Our target today is the Sll0943 protein from cyanobacteria, or possibly one domain of it: MLKILQKLLIGVLTLCPSMALAGVPNGTWLSQPQIRFYASQNALDQVMKDIQSQGYRLVFLDFRGVADDVQEQISQQARNHNLIPIAWVQSPQYRRLTIEQIINEARHTDGLQVDDHFFANYSSRDFEYLANQYRKFIFCSIQPFQKNLVPRYGCNQIDVQCYTSPTFKQCLNLANQLNAVVSLYEKDTFKYREQIGGKNFNVFLWPYTNQRIYDTGNFR

We began with this 89-residue minibinder: DLKKEIIELLVEIVNLSDGDKEEKEKKLNKAVDAFKELIKETGKSVFESYFDLAEAADKYFKENNIDKKTQDLVGGLIPLVAVKVYNEE

Predicted complex (target, then binder):
Amino acid sequence: MLKILQKLLIGVLTLCPSMALAGVPNGTWLSQPQIRFYASQNALDQVMKDIQSQGYRLVFLDFRGVADDVQEQISQQARNHNLIPIAWVQSPQYRRLTIEQIINEARHTDGLQVDDHFFANYSSRDFEYLANQYRKFIFCSIQPFQKNLVPRYGCNQIDVQCYTSPTFKQCLNLANQLNAVVSLYEKDTFKYREQIGGKNFNVFLWPYTNQRIYDTGNFR
Amino acid sequence: DLKKEIIELLVEIVNLSDGDKEEKEKKLNKAVDAFKELIKETGKSVFESYFDLAEAADKYFKENNIDKKTQDLVGGLIPLVAVKVYNEE
């Protein structure tokens, strides 16, 4: 009796608060340890289904040390679940890549991401060359202090990283000025839900919503 | 080196038998505590430290000839450590 009532109450609470005030999930990230783990568990299809079921449209994929066939598989599983796979290029923080090598990181995806490390370490001419050579979706993610490094052309979507400073309100105002989405941690989506309103947001990073695999105590 | 200590604990967890759930949890808690200390010593964010740990794991695997199955399972535990620390914040 009591356990049934608790389950019903939880179900009612999850239905009631979701309708009018939630922001719109846009994208989330999978790091290379996660990709390798999900591949080892034959769970590439399931993880993409789970990401899609939470309302995301984009998935950013860190392919460092990931086998080529796994890169192709996870990208195709993303497409099978109406997600856009985007190569999460980690240069120069991992290893400084040529522009051609950056493009090659995206050989299995429908877009590529460059981020704050790229804009801190590559020139505007480097980005112009990238954009001229890569004729697919380019996602540009910046920290707020890098607002003046945003290229005039070539970014199909701009993301402002709203994880720390400045205040969330200041970060959101900057994102609005740039016609950008915001990225934040999962718990901040709830904390700032009224300020987000109906705006699109990215969540860094996926393991928050998939902790159930680990909580069942199965470490094989 | 704290990163090495964390990686060794995670390898030990993967090598324990399926029935050793209590011992796995003890080692996981030690790894979480070591990760908190790593963050304190470096001053980096939880997720910057997570990436440093993932990179250190790949180095450890090469230097110690760790088999692929163990590497992949340890790779699954690294995000769990980060999430546990993040949720306690």

The site ran from target S31 to Q41, past R64, W88 and Y94, and across an aromatic-rich surface including Y185, F204, Y208 and F219, ending at R220. The binder met it mainly with helices 3 and 4. Every structure I describe, and every gain, loss or tie, was computed rather than measured.

When K24E and F47Y went into the binder, predicted affinity rose. In helix 2, K24 had rested against target F219, whereas glutamate formed a salt bridge with target R220. In helix 3, F47 had touched target Y185, F204, L205 and Y208, and tyrosine kept only F204. The charge pair seems the likelier benefit, but the mutations came together, and both entered the running best.

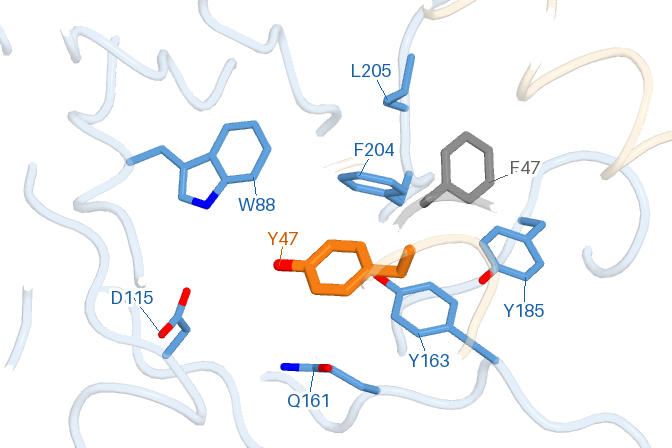
Here is F47Y near target Y185, F204 and L205, with the old side chain gray, the new one orange and the target's residues blue. Throughout, dashed lines are the polar contacts of just the one model drawn; only those that persist from model to model count as bonds in the text.

The mutant bearing D72N was predicted to bind far less tightly than the running best, and was dropped. D72, in helix 4, had lain against target S40, and with asparagine the binder had no reliable placement. The two side chains are similar in size, so I suspect the charge mattered, especially as D72 had paired with target R36 in the starting design.

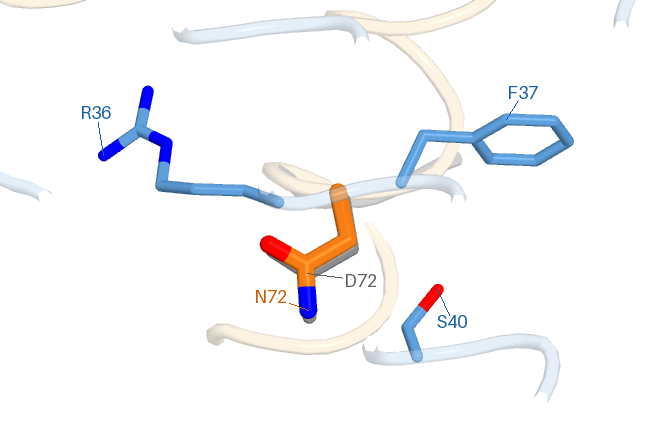
D72N is overlaid on the earlier design's pose, beside target R36, F37 and S40.

For the mutant with D72A and L73K, computed affinity was far lower, and neither mutation was kept. These helix 4 positions had touched target S40 and F219, respectively. The new arrangement was uncertain, but removing an acid and turning a hydrophobic residue into a cation plausibly suited neither F219 nor the target's nearby arginines.

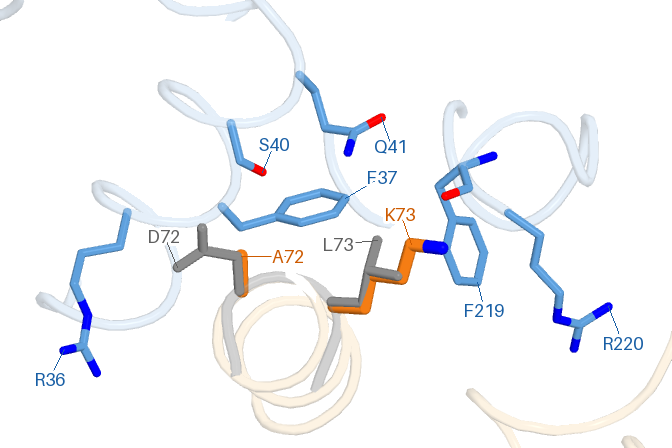
D72A and L73K are overlaid on the earlier pose, near target R36, S40, F219 and R220.

As I read it, the combination of A54S, E55Y, A82N and E88A was a predicted gain for binding. In helix 3, serine kept alanine's contact with target P33 and added hydrogen bonds to target R64. E55 had made no lasting contact, while tyrosine lay against target R64, Q90 and Y94 and hydrogen-bonded to Q90. Binder D58 also gained a salt bridge to that arginine, and binder D52 a hydrogen bond to target Y94. Positions 82 and 88, in helix 4, had no stable partners before or after, so helix 3 probably supplied the gain, though no mutant isolated it. All four went forward.

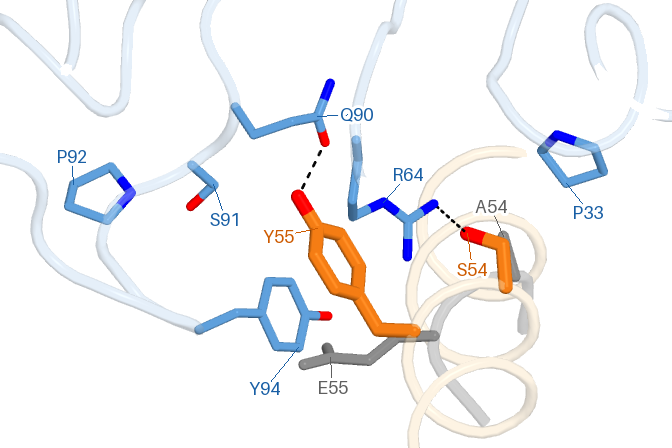
E55Y and A54S appear with target P33, R64, Q90 and Y94.

When I13Y, F51L, K69W and L73I were introduced, predicted affinity fell sharply, and the set was discarded. I13 in helix 1 and K69 in helix 4 had only grazed target R220. Binder F51 had sat against target S31, W88, F204 and L205, and binder L73 against target F219 and R220. Reshaping those hydrophobic contacts may have hurt, but without a trustworthy complex I cannot assign blame.

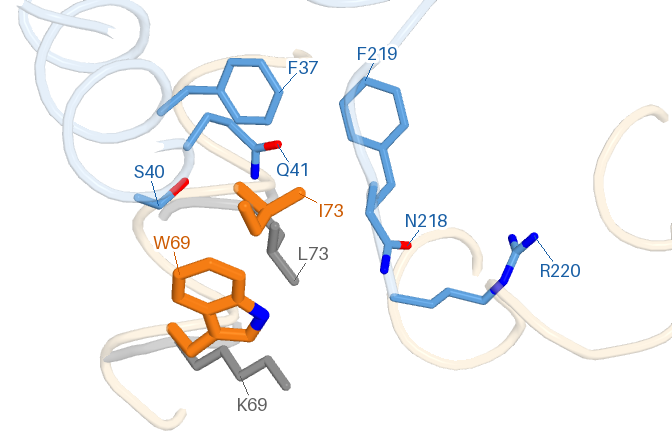
L73I and K69W are overlaid on the earlier pose, near target F37, F219 and R220.

The binder bearing F51M and V83F was modelled as engaging more tightly than the running best, and replaced it. Methionine in helix 3 kept target W88 and F204 but gave up S31 and L205. In helix 4, valine had reached only target Q211, and phenylalanine added Y208. Perhaps that ring contact, or methionine's flexibility, outweighed the accompanying loss of polar links from binder D52 to target Y94 and from binder D58 to target R36.

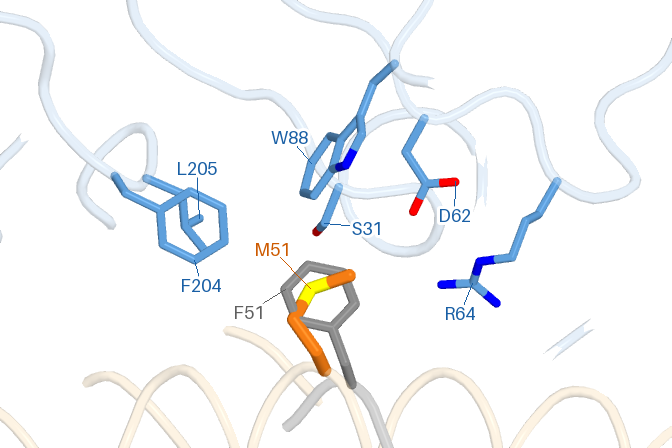
F51M is shown among target S31, W88, F204 and L205.

With S54E and G76F, expected affinity was far below the running best, which stood. Glutamate replaced serine's hydrogen bond to target R64 with a salt bridge, but came close to the like charge of target D62. G76, in helix 4, had only skimmed the surface, whereas phenylalanine pressed against target F37, N210, I213, Y214 and F219. Further contacts appeared, yet binder D58, Q71 and D72 lost links to target R64, R36 and S40. Repulsion or added bulk may have shifted the binder.

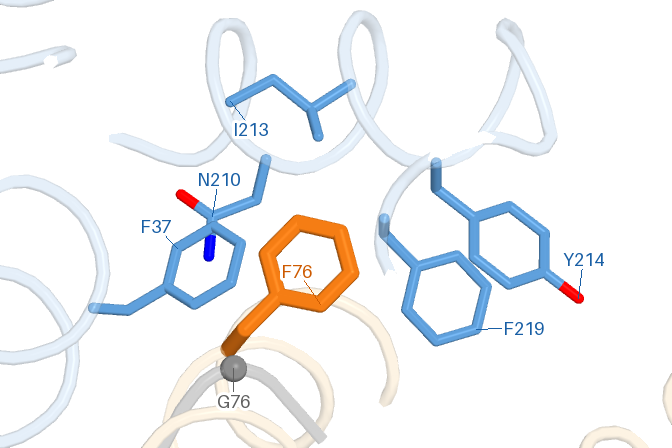
G76F is shown with target F37, N210, I213, Y214 and F219.

To my eye, L16I with D58F was a large predicted loss, and both were left behind. L16, in a loop, had made a backbone hydrogen bond with target R220. D58, in helix 3, had hydrogen-bonded to target Q32 and paired with R64. A phenyl ring can do neither, which offers a likely explanation, although the mutant's own contacts could not be established.

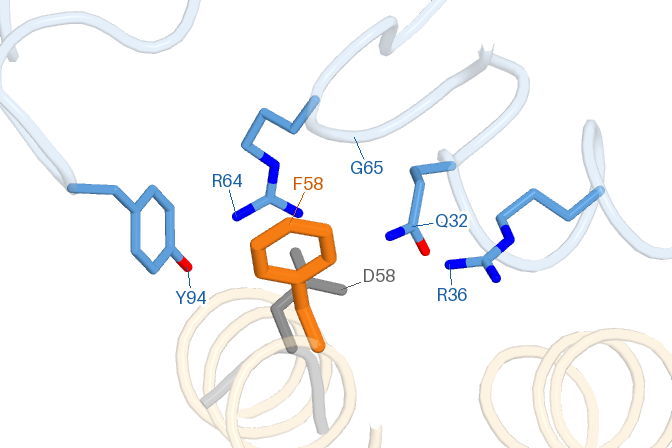
D58F appears beside target Q32, R36 and R64.

Putting in Y50I, G76L, L80M and E89Q sent predicted affinity steeply down, so none was retained. Y50, in helix 3, had hydrogen-bonded to target S31 and touched L205, while the other three positions had made little or no contact. No dependable binding mode emerged. Isoleucine lacks tyrosine's hydroxyl, and leucine again put bulk at binder position 76, so either could have contributed.

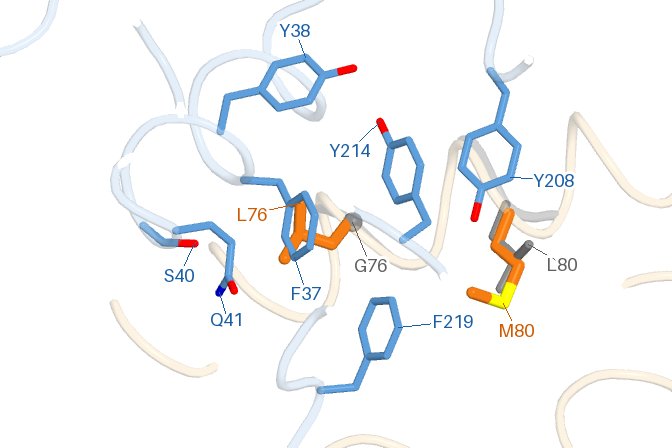
G76L and L80M are overlaid on the earlier pose, near target F37, Y208, Y214 and F219.

The binder carrying S17P, E41D, Y55N and F83K was predicted to hold the target far more weakly, and was set aside. Its loop residue S17 had merely brushed target R220, and E41 in helix 2 had lacked a regular partner. Binder Y55, however, had leaned on target R64 and Y94, and binder F83 on target Y208 and Q211. The mutant could not be placed with confidence, and I suspect the missing rings.

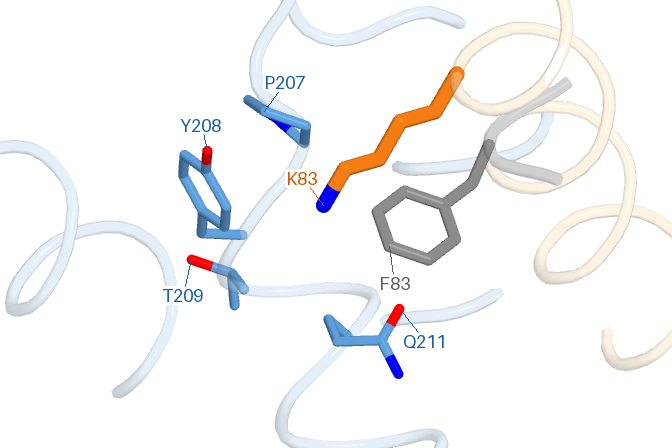
F83K is shown near target P207, Y208 and Q211.

For D72N with L73I, computed affinity was much lower, leaving the running best unchanged. Asparagine still touched target S40, and isoleucine still touched target F219 and R220, so the local contacts do not explain it. Farther off, binder S54, L77 and Y86 lost interactions with target P33, F219 and K187. The result did echo that of D72N alone.

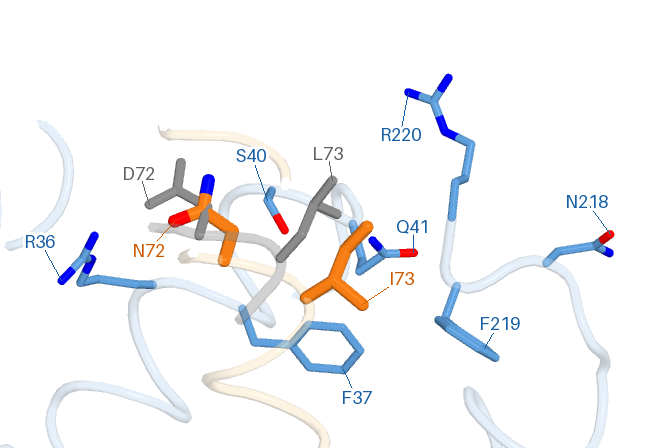
L73I and D72N appear with target R36, S40, F219 and R220.

The way I see it, Y47F was a gain in predicted binding, and this return to the original residue was kept. Both rings contacted target Y185, F204 and L205, while binder Q71 gained a contact with target R36. Possibly the hydroxyl was costly to bury without a partner. This also suggests that K24E had carried the first mutant, although the background had since changed.

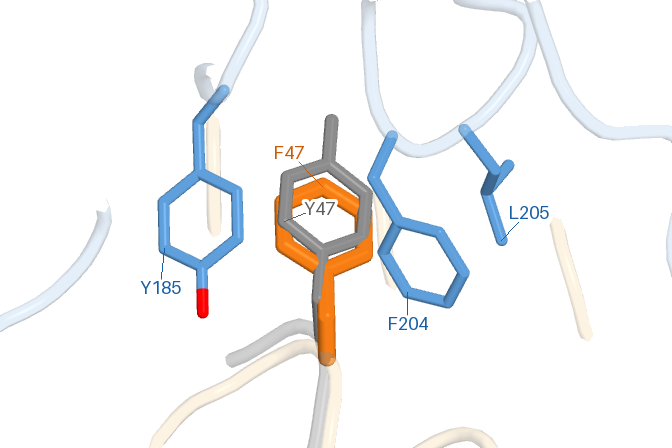
Y47F is shown against target Y185, F204 and L205.

When K21T, S45D and P79T went in, predicted affinity rose, and all three stayed. Position 21, in helix 2, lost a marginal contact with target R220. In the loop before helix 3, aspartate preserved serine's hydrogen bond to target Y185 and also nestled against it. Threonine kept proline's contact with target Q34 but lost P33. Removing proline might have steadied helix 4, but the effects were not separated.

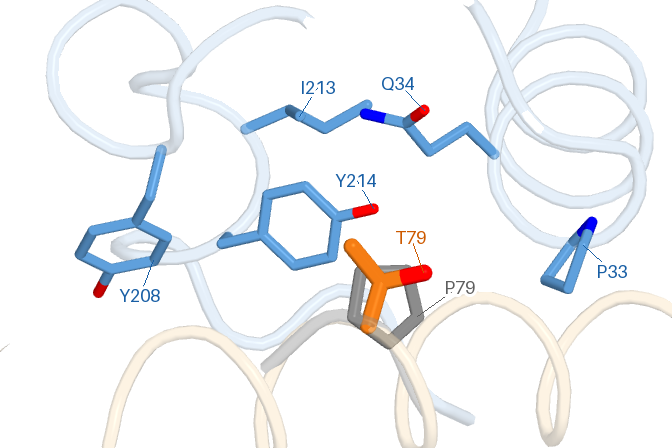
P79T appears near target P33, Q34 and Y208.

The binder bearing F83L was expected to engage about as tightly as the running best, and was not adopted. Phenylalanine had touched target P207 and Y208, while leucine made no persistent contact. Elsewhere, binder Y55 lost a hydrogen bond to target S91 but reached Q93, and binder K59 met target Y94. The ring at 83 therefore looked dispensable here.

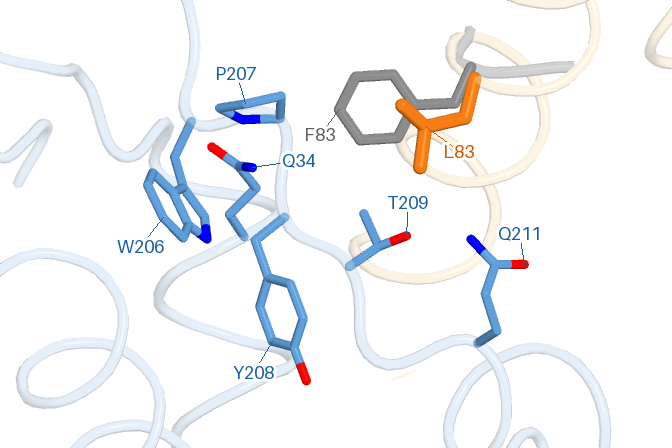
F83L is shown with target P207, Y208 and Q211.

For F47L with Y55D, modelled affinity was far lower, and both were rejected. Leucine kept target Y185 and F204 but lost L205. Aspartate traded tyrosine's broad contact with target R64, Q90, S91 and Y94 for a salt bridge to R64. Meanwhile, binder S54 lost a hydrogen bond to that arginine and binder D58 its salt bridge, so the new acid may have competed with existing partners.

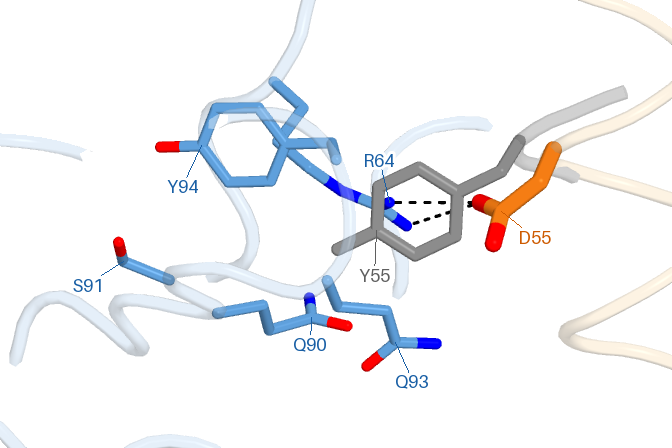
Y55D appears among target R64, Q90, S91 and Y94.

The best design overall was thus the one completed by K21T, S45D and P79T, with a confidently modelled interface and predicted binding far better than at the start: DLKKEIIELLVEIVNLSDGDTEEEEKKLNKAVDAFKELIKETGKDVFESYMDLSYAADKYFKENNIDKKTQDLVGGLITLVNFKVYNAE

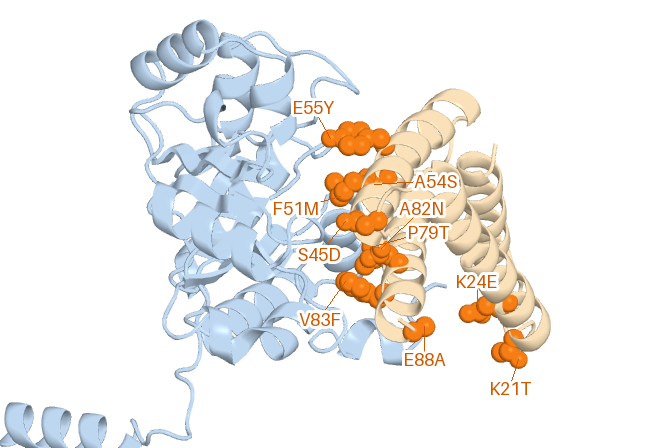
The whole final complex has the target in pale blue and the binder in pale orange, with side chains that differ from the start as orange spheres.

So what does this target want? Along binder helix 3, the predictions favored hydrophobic F47 and M51 around target F204, Y50 hydrogen-bonding to target S31, and a small polar S54, aromatic Y55 and acidic D58 around target R64. Along helix 4, they favored an acid at 72 near target R36, leucines at 73, 77 and 80 against target F219, and Y86 beside target Y185 and K187, with either phenylalanine or leucine at 83. At the edges, binder acids at 24 and 45 met target R220 and Y185.

The clearest predicted warning was against neutralizing binder D72. With less certainty, because these mutations came in groups, the predictions also disfavored bulk at binder position 76, a cation at 73, acids at 54 or 55, and losing Y50 or D58.